# A nanobody against a helical face of an SLT domain protein

The site on this target, a transglycosylase SLT domain-containing protein from Gammaproteobacteria, posed a problem of mixed chemistry. Its helices and loops displayed tyrosines and aliphatic side chains right beside charged groups, so a binder had to cover greasy surface without leaving polar atoms buried and unpaired.

Target sequence: MKGVAFGISLSLIPLSSMAADCFDMAGRDYKIDPDLLRAISWQESRFKIDAIGRNPVTGYGSGLMQIDSQHFNELSRYGIKPDHLLSDACLNIYTGAYYLAQA

Starting nanobody (VHH): QVQLVESGGGLVQPGGSLRLSCAASGFNLRYYEMYWVRQAPGKGPEWLSHMSADGSSTKYTDSVKGRFTISRDNAKNTLYLQMNSLKPDDTAVYYCVATFVLDGRLPYWGQGTQVTVSS

Predicted starting complex, target first:
Amino acid sequence: MKGVAFGISLSLIPLSSMAADCFDMAGRDYKIDPDLLRAISWQESRFKIDAIGRNPVTGYGSGLMQIDSQHFNELSRYGIKPDHLLSDACLNIYTGAYYLAQA
Amino acid sequence: QVQLVESGGGLVQPGGSLRLSCAASGFNLRYYEMYWVRQAPGKGPEWLSHMSADGSSTKYTDSVKGRFTISRDNAKNTLYLQMNSLKPDDTAVYYCVATFVLDGRLPYWGQGTQVTVSS
């Protein structure tokens, strides 16, 4: 990786803009409107970190963004375990944003 | 609140040692590729070291190999850089940098800590 900070190496990012919750952080990272991520989380789980929703075709959804169980083998290769998706809100949001960005 | 905060910098004599810490809050470091980067006055950033998210792989640029050691403590949510045999050329601001393990597109940077190696 070449050694240039992306567009911000010559200035400090204001702490308040980086203190946002993980919806804002993941939205920035994956170029998705953070309010869309929030709306999806509300629709999918009502913001319940440990929500489990049935999907009769693909299995079940886990947590805030209802991460589909069909992805669990791929996620395990990166050290992301299914029970962590029910207990780590930031991991769940980031994982959901990742799959949205692939669409 | 999501942050990366570096600490442990300071003034040290040539040949000395420092241990830098990078504390993460608001997210779990275990799901991030981690880097140490430094920037000396008037120079571009230099990417010094990398540790994979699972800790199984570490890499170093030639200028620090054998002198610097990257490590992490997931229980404390903290990344470390042990710096030995310091030289005046190591004088810089040191940053920790994180990218999410699932194809993270934009790195997340800490605020940096100053290291000065001088007689």

All structures and effects on binding came from computation, and none was measured. Numbering is sequential along each chain and follows no antibody scheme. Each variant was built on the incumbent, the best design up to that point.

## The CDR3 tip and its surroundings

The predicted affinity of the L102F variant came out far behind that of the starting design. The binder's Leu102 had nestled among target Leu75, Tyr78, Ile80, Thr95 and Tyr98, with a backbone hydrogen bond to target Tyr30. With phenylalanine there was no reliable pose, which suggested that the hollow could not take a larger, rigid ring.

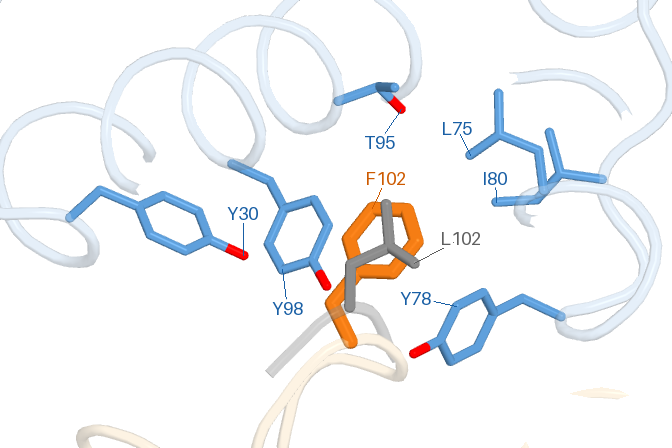
L102F, with the old side chain in gray, the new one in orange, and target Tyr30, Leu75, Tyr78, Ile80, Thr95 and Tyr98 in blue. Only one of the repeated predictions is pictured each time, with dashes for its possible hydrogen bonds; the description keeps to bonds found in a majority of the models.

V101M with D103S made the nanobody a better predicted binder, and this variant became the incumbent. Where valine had met target Tyr78, the longer methionine reached Ile80 as well. Aspartate had lain against target Tyr98, whereas serine only grazed Asp29 and Tyr30. The binder's Tyr32 also picked up target Tyr94, while its Leu102 lost target Leu75 and Thr95. Either added nonpolar contact or removal of a charge near target Asp29 could have helped.

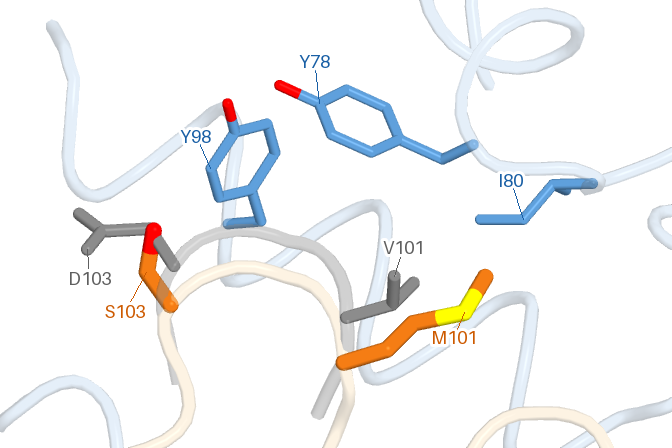
V101M and D103S beside target Tyr78, Ile80 and Tyr98.

After Y32F and the reversion M101V, modelled binding moved downward, and neither was kept. The CDR1 ring still touched target Met25 and Tyr94, and valine, like methionine, touched target Tyr78 and Ile80. The pose shifted and even added packing on target Thr95 and Leu75, so the contacts did not explain the loss.

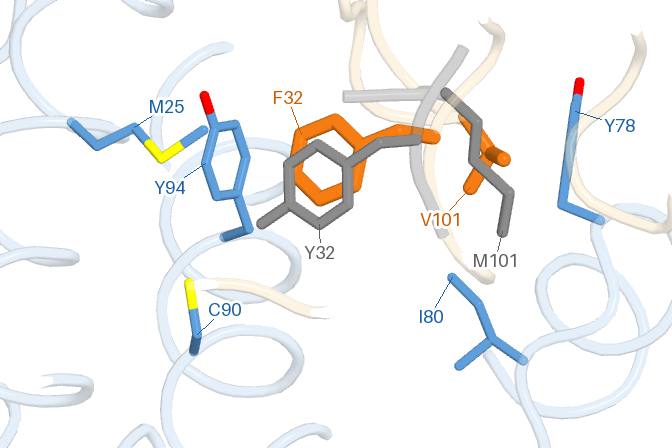
Y32F and M101V with target Met25, Tyr78, Ile80, Cys90 and Tyr94.

## CDR1 and the flank of CDR3

Y31F with S103W was predicted to weaken binding greatly, leaving the incumbent in place. In CDR1, Tyr31 had rested on target Ile80 and Leu91 and hydrogen-bonded to His84, while Ser103 in CDR3 had made only glancing contact. The variant could not be placed with confidence. Loss of the tyrosine hydroxyl, crowding by the new indole, or both may have been responsible.

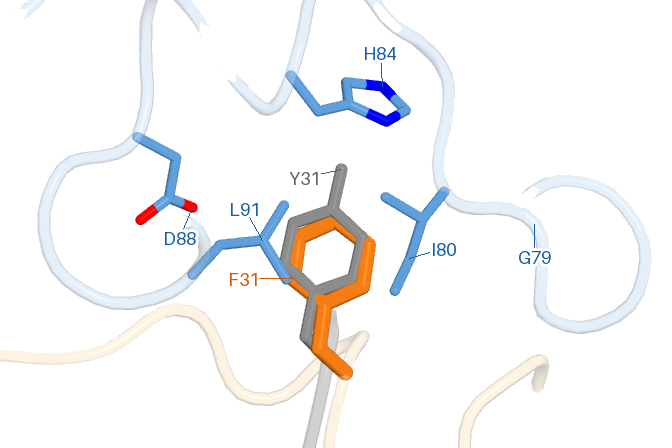
Y31F among target Gly79, Ile80, His84, Asp88 and Leu91.

The computed outcome of Y31M with R105S was a much less stable complex, and the pair was dropped. Serine removed a binder arginine that had sat near the like charge of target Lys31, but methionine gave up the ring and the hydrogen bond to target His84. No dependable pose emerged. I suspected position 31, though both substitutions tried there had come with a companion.

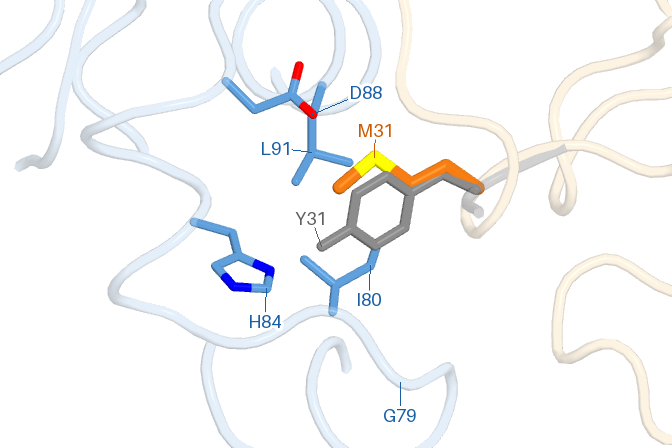
Y31M laid onto the earlier design's pose, with target Gly79, Ile80, His84, Asp88 and Leu91.

For N28R with R105G, the predicted verdict was neutral, so the incumbent stayed. The binder's Asn28 had hydrogen-bonded to target Asp88; arginine made a salt bridge there and also leaned on target His84. Glycine removed the charge near target Lys31 and scarcely reached Asp29. In the shifted pose, binder Tyr31 bonded to the backbone of target Lys81, but packing on target Cys22 by binder Val2 and on Asp29 by binder Leu106 disappeared. Gains and losses may have cancelled.

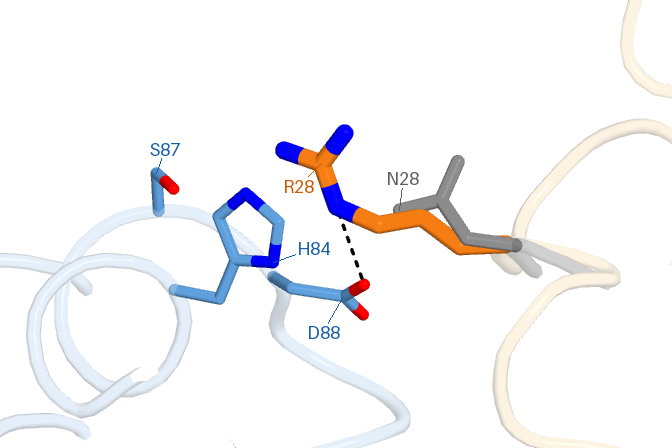
N28R beside target His84, Ser87 and Asp88.

## CDR3 from tip to base

When L102F was tried again, now alongside Met101 and Ser103 in the binder, its predicted affinity fell far behind the incumbent's. Leucine had been lying against target Tyr78 and Tyr98, and phenylalanine again gave no trustworthy pose. The same result in both backgrounds pointed to shape, since both side chains are hydrophobic.

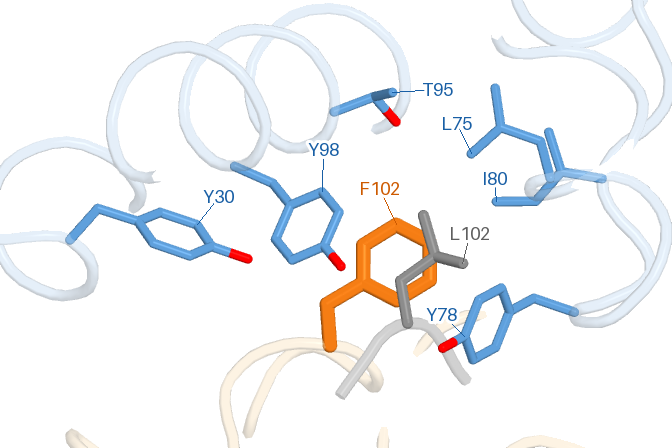
L102F surrounded by target Tyr30, Leu75, Tyr78, Ile80, Thr95 and Tyr98.

Y108D rendered the nanobody a weaker binder in the model and was discarded. At the base of CDR3, tyrosine had covered target Met25, whereas aspartate formed a salt bridge with target Arg28. The pose moved, and binder Arg105 gained contacts with target Asp29 and Lys31 while binder Leu106 lost its hold on target Arg28 and Asp29. An ion pair, costly to desolvate, apparently did not repay the lost packing.

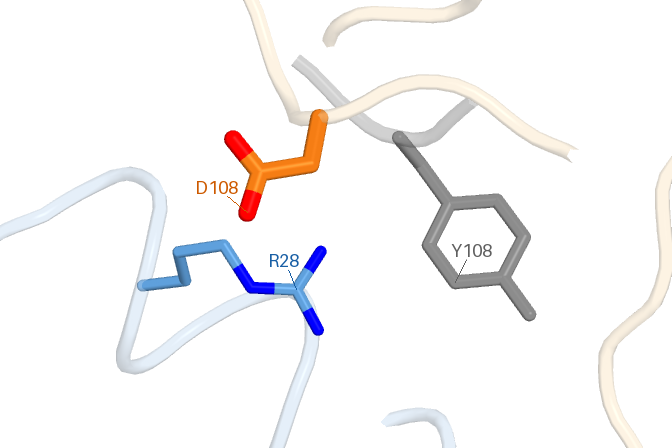
Y108D and target Arg28, with the old binder laid onto the new pose.

## Along CDR1

With N28S and R30S, modelled binding dropped sharply, and the incumbent was retained. The shorter serine at 28 hardly reached target Asp88, losing the hydrogen bond. The binder's Arg30 had only brushed target His84, and its replacement found no steady partner. The missing bond was the likelier culprit, but the pose also shifted and neither substitution was tested alone.

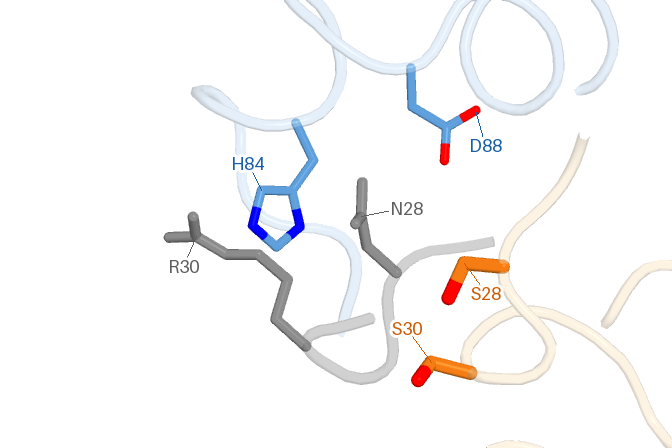
N28S and R30S near target His84 and Asp88.

G26E with N28T was expected, from the calculation, to weaken binding severely, and was not kept. The binder's Gly26 had skimmed target Cys22 and Cys90, and its Asn28 had bonded to target Asp88; the variant had no convincing pose. Glutamate may have strained the loop or repelled nearby target carboxylates, and threonine may have missed the hydrogen bond.

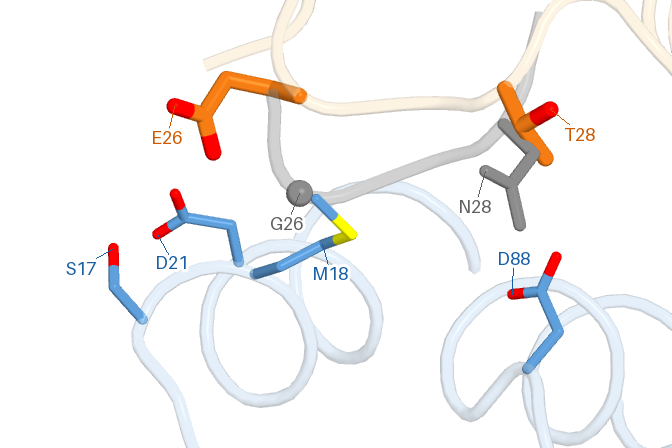
G26E and N28T with target Ser17, Met18, Asp21 and Asp88.

F27L alone strongly destabilized the predicted complex and was rejected. The binder's Phe27 had sat against target Cys90, and with leucine the pose became uncertain. That modest contact hardly accounted for so large an effect. An aromatic residue here often supports the fold of CDR1, so the damage may have been indirect.

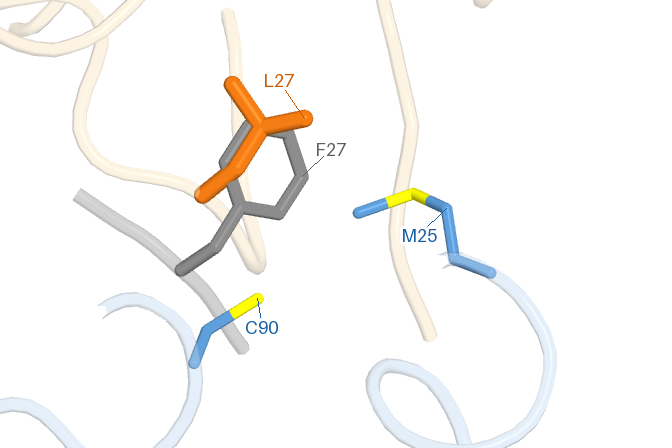
F27L next to target Met25 and Cys90.

The computed verdict on Y31W was stabilizing, and this variant became the incumbent. Tryptophan kept the tyrosine's contacts with target Ile80 and Leu91, spread onto Gly79 and His84, and hydrogen-bonded to Asp88 in place of His84. The indole probably suited this spot by offering a broader face while still carrying a donor, which phenylalanine and methionine had lacked.

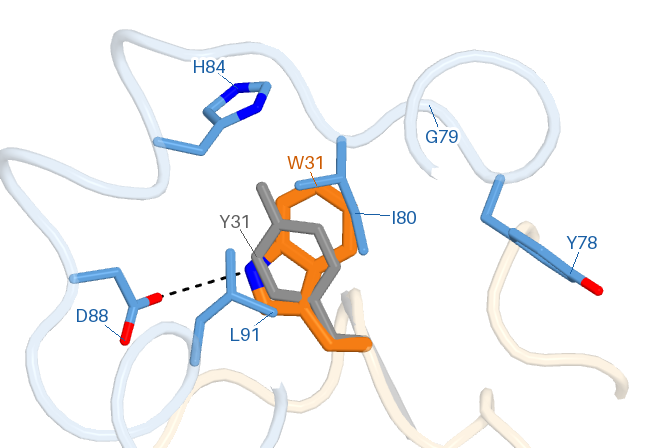
Y31W among target Tyr78, Gly79, Ile80, His84, Asp88 and Leu91.

## Against the target's helices

The S103I variant came out behind the new incumbent in predicted affinity. Serine had been at the edge of contact with target Tyr30 and Tyr98, and isoleucine settled against Tyr98. The added contact did not explain the decline, though a branched side chain might have constrained the CDR3 turn.

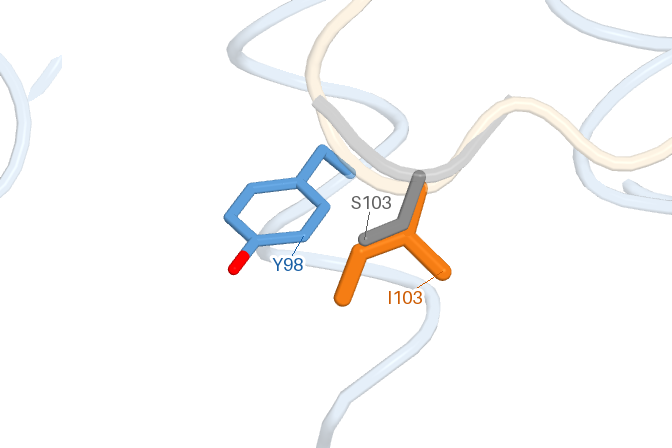
S103I and target Tyr98, with the old binder laid onto the new pose.

Y32W with Y108I made the nanobody a stronger binder in the model, and both were carried forward. At 32, tyrosine had touched target Met25 and Tyr94, while tryptophan engaged only Tyr94. Isoleucine at 108 preserved the packing on target Met25 that aspartate had surrendered, and binder Leu102 regained target Thr95. A better nonpolar fit was plausible, but the credit belonged to the pair.

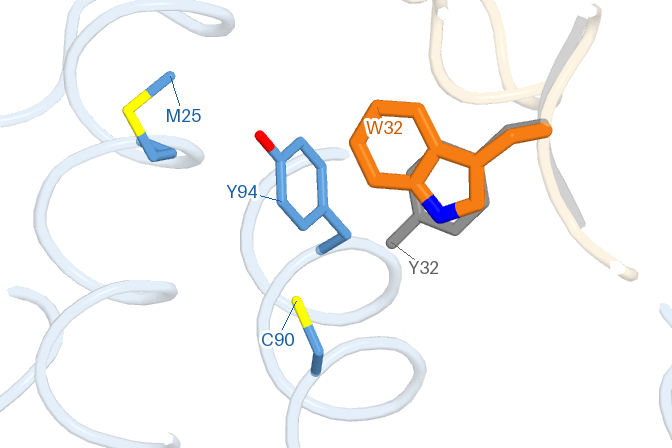
Y32W with target Met25, Cys90 and Tyr94.

After R105P and L106R, computed binding moved steeply downward, so the incumbent stood. Both original CDR3 residues had made backbone hydrogen bonds to target Asp29, and the leucine had also lain against target Arg28. Proline, which has no amide hydrogen, made no lasting contact. The new arginine still touched target Asp29 but lost the bond and the contact with Arg28, perhaps through charge repulsion. Losing these backbone bonds probably loosened the loop.

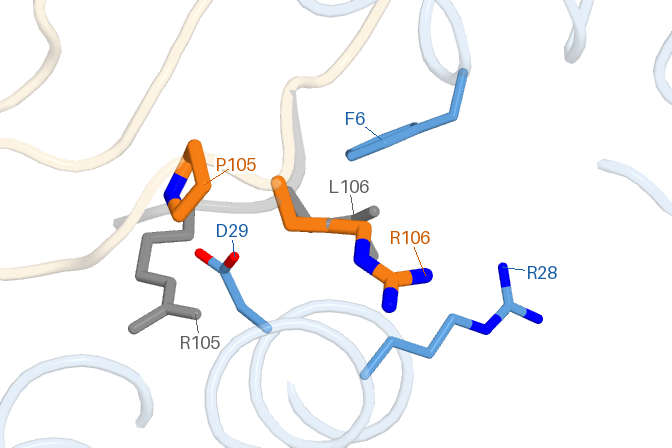
L106R and R105P with target Phe6, Arg28 and Asp29, the old binder laid onto the new pose.

F100L with L102T was predicted to weaken binding a great deal and was set aside. The binder's Phe100 had covered target Leu91 and Tyr94, and its Leu102 had fitted between target Tyr78, Thr95 and Tyr98. No credible pose remained, presumably because shrinking both side chains stripped too much from the hydrophobic center.

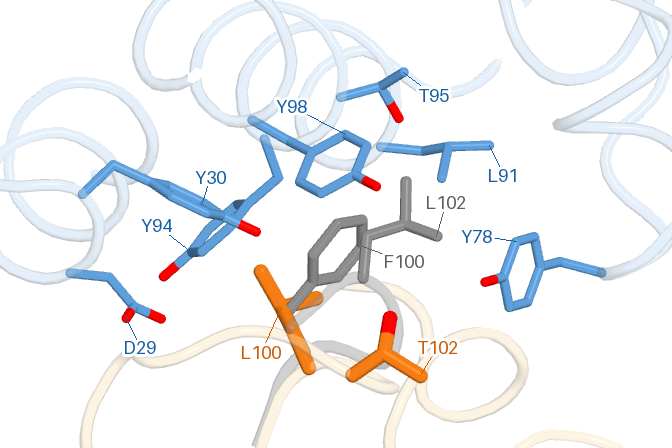
L102T and F100L laid onto the earlier design's pose, with target residues including Tyr78, Leu91, Tyr94, Thr95 and Tyr98.

The modelled outcome of L102Q with G104S was a far less stable complex, and the incumbent remained. Glutamine merely grazed target Tyr78, losing leucine's packing and the backbone bond to target Tyr30. Serine, replacing a glycine that had made little contact, hydrogen-bonded to target Asp29, and binder Met101 reached target Tyr98. These gains seemingly could not offset a polar amide at a greasy site, although the glycine's flexibility may also have mattered.

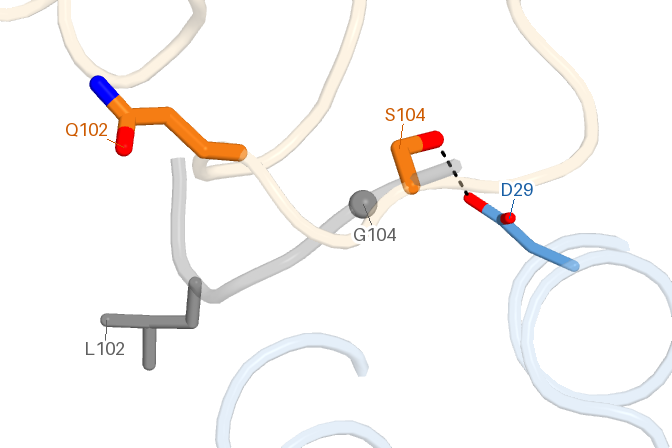
L102Q and G104S with target Asp29, the old binder laid onto the new pose.

## The whole interface

The best design carried Y31W, Y32W, V101M, D103S and Y108I. It had a confidently modelled interface and was predicted to bind far better than the start.

Final sequence: QVQLVESGGGLVQPGGSLRLSCAASGFNLRWWEMYWVRQAPGKGPEWLSHMSADGSSTKYTDSVKGRFTISRDNAKNTLYLQMNSLKPDDTAVYYCVATFMLSGRLPIWGQGTQVTVSS

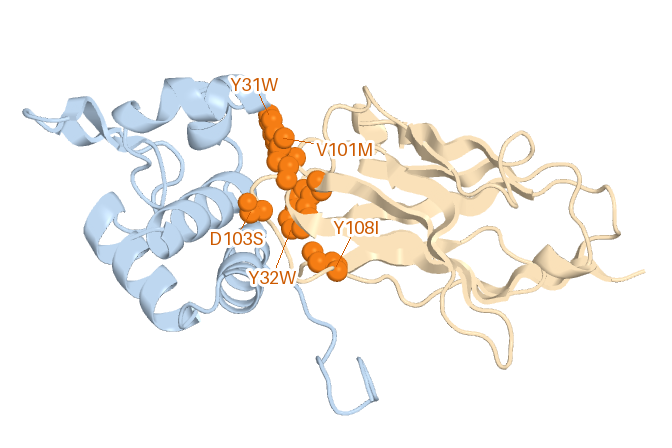
The final complex, with the target in pale blue, the binder in pale orange and side chains that differ from the start as orange spheres.

The predictions favored a hydrophobic CDR3 center, with binder Phe100 over target Leu91 and Tyr94 and binder Leu102 among target Tyr78, Thr95 and Tyr98. Methionine at 101 and a small serine at 103 were favored as a pair. In CDR1, they favored phenylalanine at 27, a residue at 28 able to reach target Asp88, and a broad aromatic with a hydrogen-bond donor at 31. Tryptophan at 32, against target Tyr94, did well together with a nonpolar residue at 108 on target Met25, and binder positions 105 and 106 were best left able to make backbone bonds to target Asp29.

The predictions disfavored phenylalanine at 102, bulky residues at 103, and the paired changes that put a polar residue at 102 or proline at 105. Variants that gained a salt bridge or hydrogen bond while giving up packing did no better than break even.